The target, a YciI family protein from Streptomyces: MSYYVLDYSYVDDYLERRDAYRQAHLDLIRESHRRGDLVMAGAMTEAPPRGLIVWRSDGPGPAEEFVRKDPYVANGLVDKWSIRPWHVVDL

The starting design, a 91-residue minibinder: SFEDELRDFLRAVASGSSGDVSADLRRLRAMRQRADDGYAREFRRLQRRVEEAEASGRGYEEAERRFERFFERNRRIQRYLRRIRLLLENR

The site lay on a helical patch of the target, running from Arg17 to Asp27 and from Arg68 to Asn75. The binder's second helix faced the first stretch, presenting Arg32, Asp36, Tyr39, Ala40, Phe43 and Gln47, while Asn74 and Gln78 of its third helix reached the target's Asn75. Every structure and binding outcome here came from computer prediction, and none was measured. All substitutions were made in the binder, each time in the best design so far.

## Variant 1

We began with F43M and Q47D. Phe43 had rested on the target's Ala24, and Gln47 had hydrogen-bonded to its Gln23 and Asp27. Against the starting design, predicted binding fell far short, and the variant found no reliable position on the target. An aspartate facing Asp27 probably invited repulsion, though losing the aromatic ring may also have mattered.

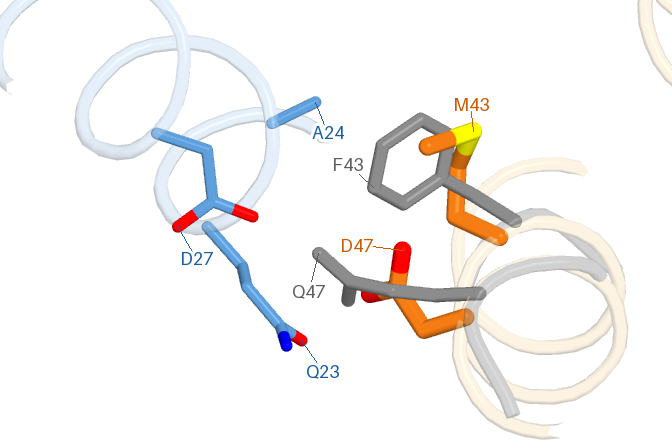
Q47D and F43M, laid onto the earlier design's pose near target Gln23, Ala24 and Asp27, with old side chains gray, new ones orange and target residues blue. Here and below, any dashes link polar atoms that lie close in one sampled model; the description keeps to bonds found in a majority of the models.

## Variant 2

Next came F43A, at the ring covering target Ala24, and Q78M, at a glutamine that lay against target Asn75 and hydrogen-bonded to it. The computed verdict was sharply reduced binding, with no trustworthy complex. Alanine offers little surface and methionine lacks glutamine's hydrogen-bonding amide, so either could have been responsible.

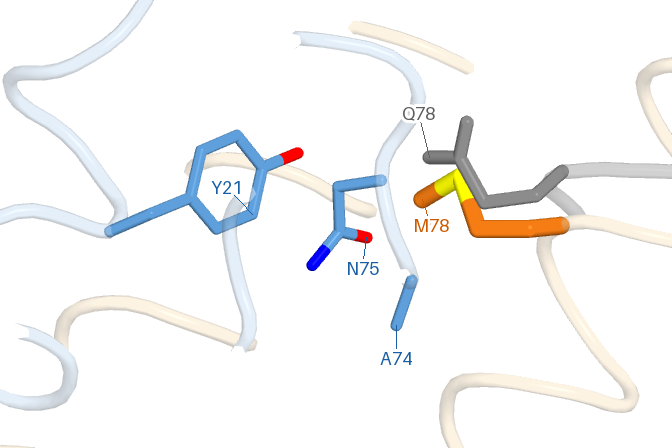
Q78M with target Tyr21, Ala74 and Asn75.

## Variant 3

Y39F removed just the hydroxyl from a tyrosine nestled against the target's Tyr21 and Pro71. This binder was predicted to stick far worse than the best design so far, and its placement became uncertain. The hydroxyl had shown no hydrogen bond to the target, so the contacts left this loss unexplained.

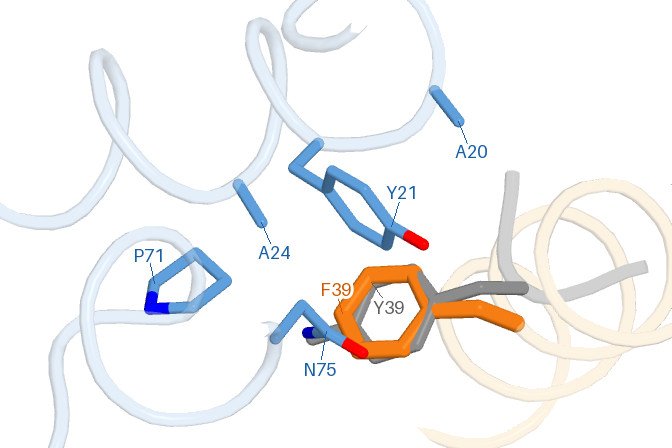
Y39F with target Ala20, Tyr21, Ala24, Pro71 and Asn75.

## Variant 4

A40S and R44E changed an alanine sitting on target Ala20 and an arginine that only grazed target Gln23. Together they rendered the binder much less potent in the prediction, without a dependable pose. Serine may have been too polar for a contact between methyl groups, or glutamate unwelcome near the target's acidic Asp27.

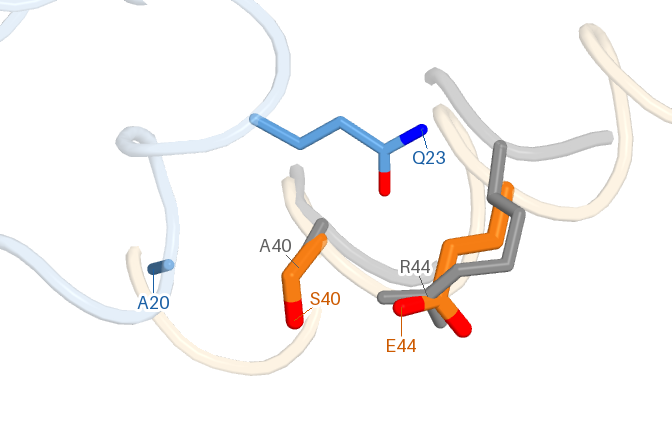
A40S and R44E with target Ala20 and Gln23.

## Variant 5

R32A shortened an arginine that lay against the target's Arg17 despite their shared charge, while Y39M replaced the ring touching target Tyr21 and Pro71. In computed binding, the best design so far kept a wide advantage. The variant could not be placed convincingly. Any relief from charge repulsion was perhaps outweighed by lost packing at one or both positions.

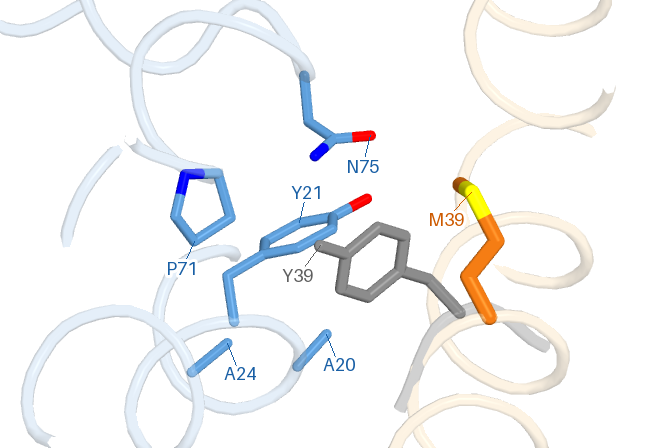
Y39M, laid onto the earlier design's pose, with target Ala20, Tyr21, Ala24, Pro71 and Asn75.

## Variant 6

D36K reversed the charge of an aspartate that formed a salt bridge with target Arg17 and both touched and hydrogen-bonded to target Tyr21. The verdict was reduced predicted binding, and no reliable arrangement emerged. Lysine presumably traded attraction to Arg17 for repulsion, and it could not accept a hydrogen bond as the carboxylate could.

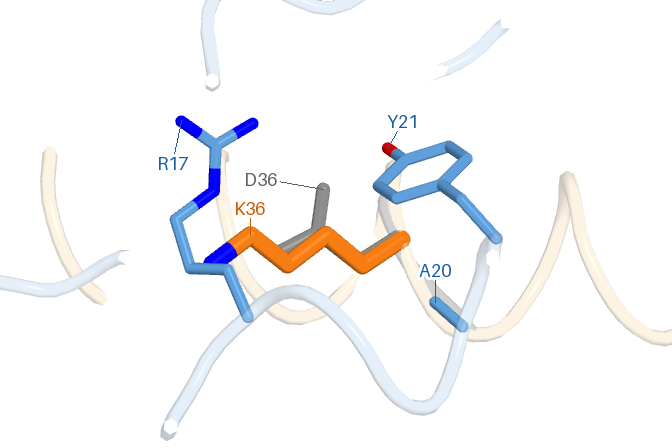
D36K, laid onto the earlier design's pose, with target Arg17, Ala20 and Tyr21.

## Variant 7

F43I and R44E altered the neighbors that covered target Ala24 and brushed target Gln23. The binder bearing them was expected to stick far less well, and its docking was uncertain. Branched isoleucine may have been a poor stand-in for a flat ring, but R44E had already appeared in a losing pair, so the blame stayed open.

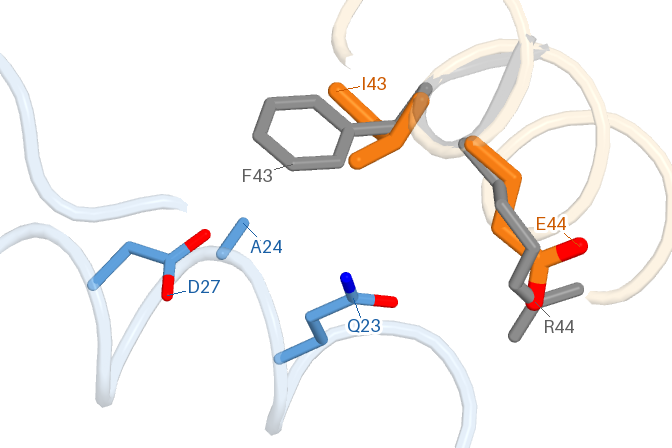
F43I and R44E, laid onto the earlier design's pose, with target Gln23, Ala24 and Asp27.

## Variant 8

Q47K replaced the glutamine that hydrogen-bonded to the target's Gln23 and Asp27. It made the binder more potent in the prediction. Lys47 gave up those hydrogen bonds and formed a salt bridge with Asp27. Charge complementarity was the likely reason, which also fitted the earlier loss with aspartate here. This variant became the best design so far.

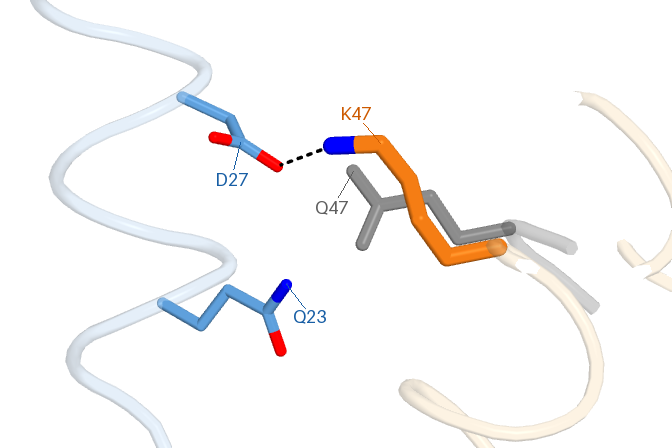
Q47K with target Gln23 and Asp27.

## Variant 9

With Lys47 in place, we come to D36N and F43R. Asp36 had engaged the target's Arg17 and Tyr21, and Phe43 now lay across its Gln23 and Ala24. Predicted binding strongly favored the best design so far, and the variant had no credible pose. Neutral asparagine could not keep the salt bridge, and arginine put a charge over a nonpolar spot; both plausibly contributed.

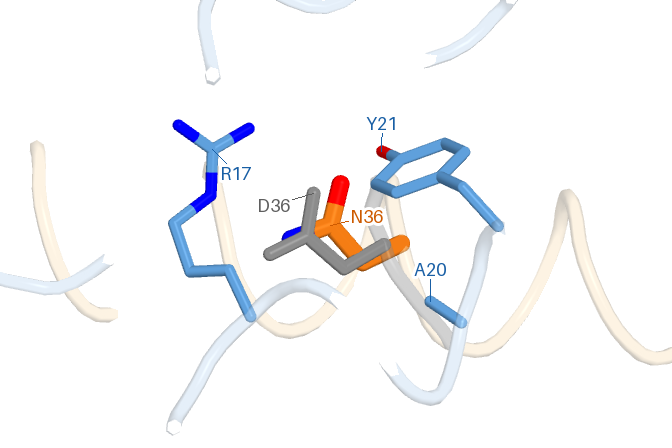
D36N, laid onto the earlier design's pose, with target Arg17, Ala20 and Tyr21.

## Variant 10

Q78S shortened the glutamine that touched and hydrogen-bonded to target Asn75, and R85K changed a residue with no lasting target contact. The computed verdict was improved binding. Ser78 kept a hydrogen bond to Asn75 and added one to the backbone of target Ala74, while Lys85 stayed unengaged. The binder's Tyr39 also shifted its packing from target Asn75 to Ala24. A short polar side chain may have allowed a closer fit, although the two substitutions were never separated. Both were carried forward.

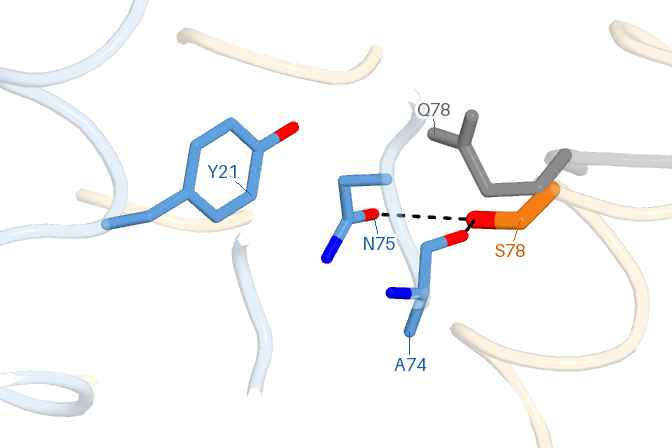
Q78S with target Tyr21, Ala74 and Asn75.

## Variant 11

K47M and N74Y replaced the lysine paired with target Asp27 and the asparagine hydrogen-bonded to target Asn75. This binder was predicted to hold far more weakly than the best design so far, and its position was unresolved. Methionine has roughly lysine's reach without its charge, and tyrosine may have been too bulky, so two polar links were probably at risk.

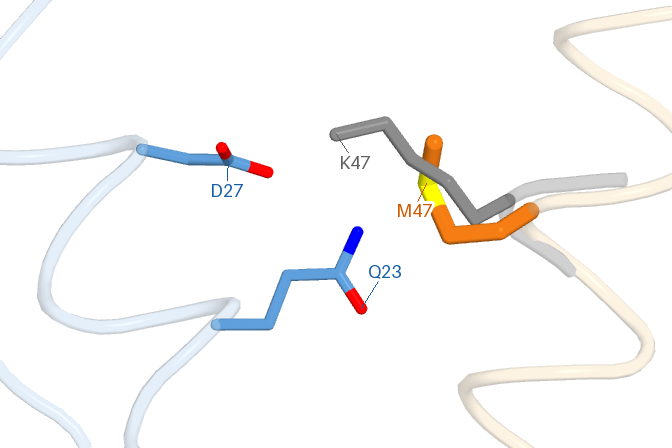
K47M, laid onto the earlier design's pose, with target Gln23 and Asp27.

## Variant 12

A35F enlarged an alanine that just skimmed target Tyr21, and N74Q lengthened the asparagine bonded to target Asn75. The pair left the binder much less potent by prediction, with no settled pose. The ring may have crowded the interface, or the extra methylene may have carried the amide past its partner.

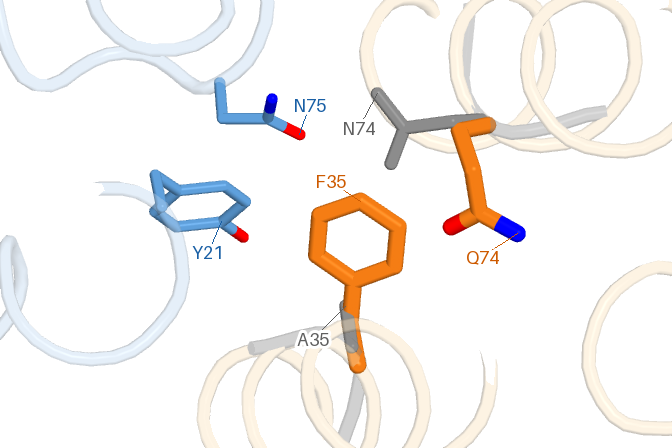
N74Q and A35F, laid onto the earlier design's pose, with target Tyr21 and Asn75.

## Variant 13

R32Y was combined with Y39F. Arg32 had lain against target Arg17 and now also hydrogen-bonded to the backbone of target Asn75; Tyr39 had leaned on target Tyr21 and Ala24. The advantage in computed binding went to the best design so far. Tyr32 only brushed Arg17 and lost the hydrogen bond, while Phe39 kept both contacts and added target Pro71. The loss at position 32 offered one explanation, but Y39F had also fared badly alone.

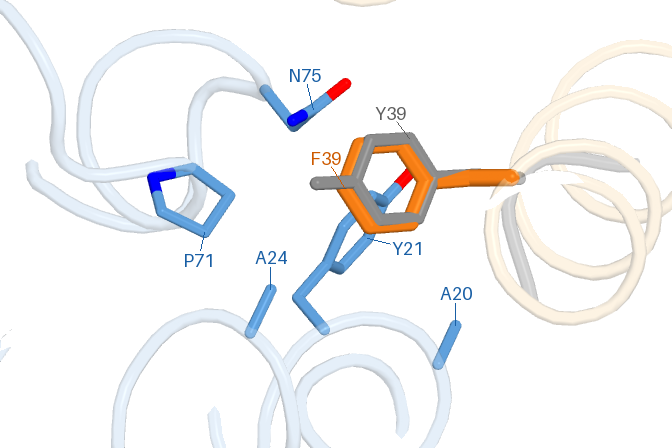
Y39F with target Ala20, Tyr21, Ala24, Pro71 and Asn75.

## Variant 14

F43R changed the ring lying over target Gln23 and Ala24, and L86A trimmed a leucine with no consistent target contact. The verdict was greatly reduced predicted binding, without a believable complex. Arginine again seemed ill suited to covering Ala24, though removing the leucine could have loosened the binder's own fold.

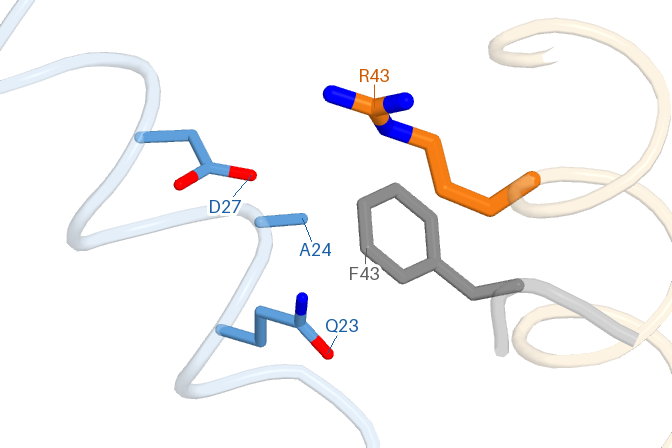
F43R with target Gln23, Ala24 and Asp27.

## Variant 15

A40P changed the alanine resting on target Ala20, and Y80R a tyrosine without a stable target contact. The binder bearing them was predicted to stick better than the best design so far. Pro40 still sat on Ala20, Arg80 made no lasting contact, and the binder's Arg44 now settled against target Gln23. Proline usually strains a helix, but here its compact nonpolar ring, or a small bend, may have improved the fit. Neither substitution could be credited alone, and both were kept.

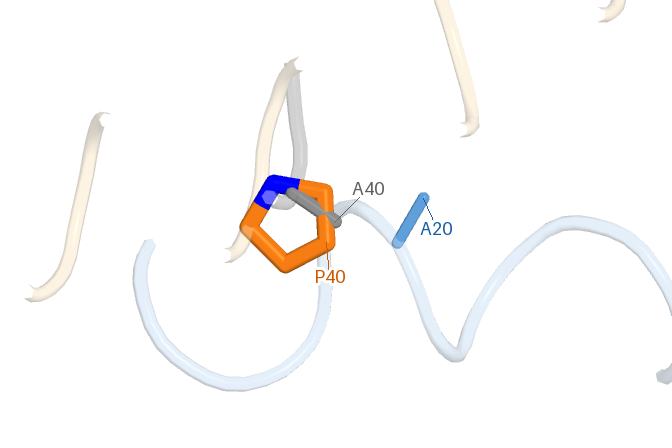
A40P with target Ala20.

## Variant 16

F43H put a smaller, more polar ring in place of the one spanning target Gln23 and Ala24. It rendered the binder less potent in the prediction. His43 retained only Ala24, and the interface rearranged. The binder's Tyr39 moved from target Ala24 to Asn75, and its Phe71 met target Lys69 and Pro71. Its Arg44 left target Gln23, and its Asn74 lost the hydrogen bond to target Asn75. Phenylalanine's broad nonpolar face therefore seemed to help seat the whole binder.

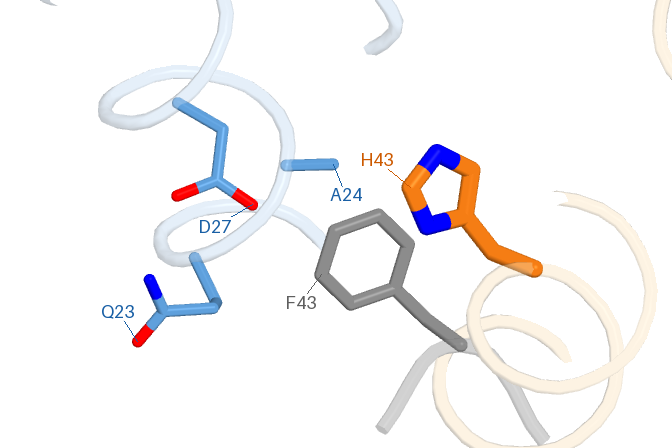
F43H with target Gln23, Ala24 and Asp27.

## Variant 17

A35F was paired with R75A. The binder's Ala35 had lightly touched target Tyr21, and its Arg75 had grazed target Arg68 and Ala74. Computed binding favored the best design so far by a large margin. Phe35 pressed against target Asn75, and Ala75 only skimmed target Ala74. The binder's Arg32 gained a hydrogen bond to the Asn75 backbone, but its Asn74 lost its bond to that residue. The new ring may have disturbed this polar cluster, though R75A could have shared the blame.

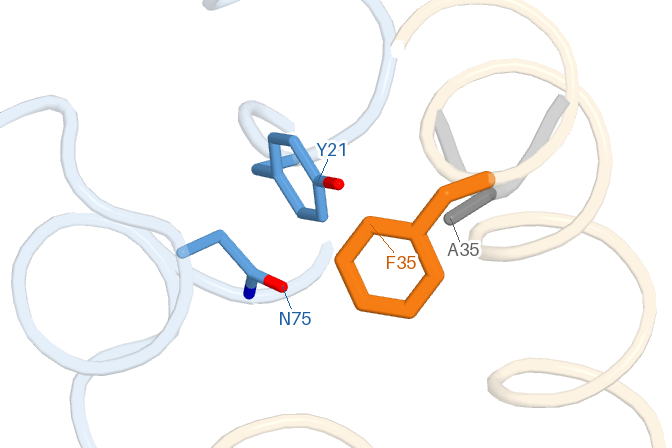
A35F with target Tyr21 and Asn75.

## Variant 18

R32Y and F71M replaced the arginine that lay along target Arg17 and hydrogen-bonded to target Asn75, and a phenylalanine with no persistent target contact. The predicted verdict was much weaker binding, and the placement was unreliable. Tyrosine perhaps again failed to reproduce arginine's long polar reach, while methionine may have altered the binder's internal packing.

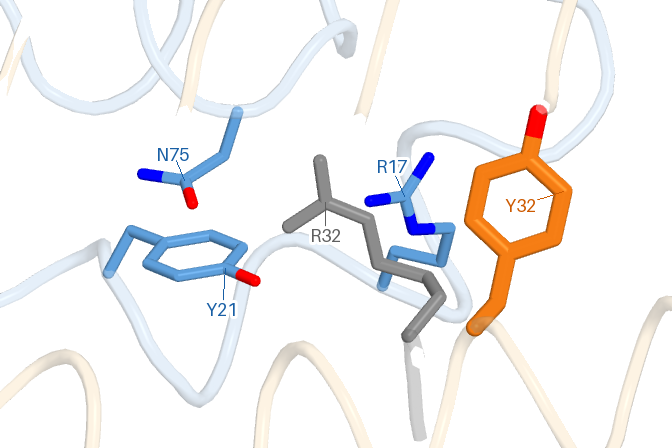
R32Y with target Arg17, Tyr21 and Asn75.

## What the predictions favored

The best design overall was variant 15, carrying A40P, Q47K, Q78S, Y80R and R85K. Its predicted binding was far better than that of the starting design, and its interface was modelled with confidence.

Its sequence: SFEDELRDFLRAVASGSSGDVSADLRRLRAMRQRADDGYPREFRRLKRRVEEAEASGRGYEEAERRFERFFERNRRISRRLRRIKLLLENR

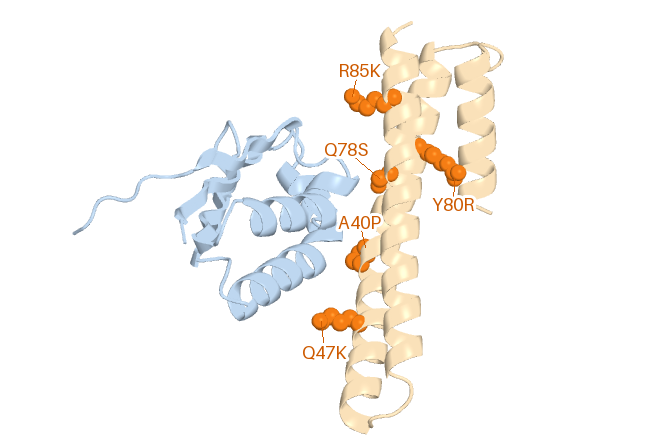
The whole final complex, with the target pale blue, the binder pale orange and side chains that differ from the start as orange spheres.

The predictions favored opposite charges at the two ends of the site: binder Asp36 for target Arg17 and Tyr21, and binder Lys47 for target Asp27. Between them, they favored tyrosine at binder position 39 over target Tyr21 and Ala24, a compact nonpolar residue at 40 over target Ala20, and phenylalanine at 43 over target Gln23 and Ala24, with Arg44 alongside. Around target Asn75, they favored hydrogen-bonding partners in the binder: short Asn74 and Ser78, and long Arg32, despite its like-charged neighbor, target Arg17. Binder positions 80 and 85 made no steady contacts, and their value remained unknown.

The clearest things to avoid, each tested alone, were lysine at binder position 36, phenylalanine at 39 and histidine at 43. With less certainty, because they came in pairs, the predictions also disfavored every other replacement tried at 43, acids at 44 or 47, larger side chains at 35 or 74, and giving up the arginine at 32.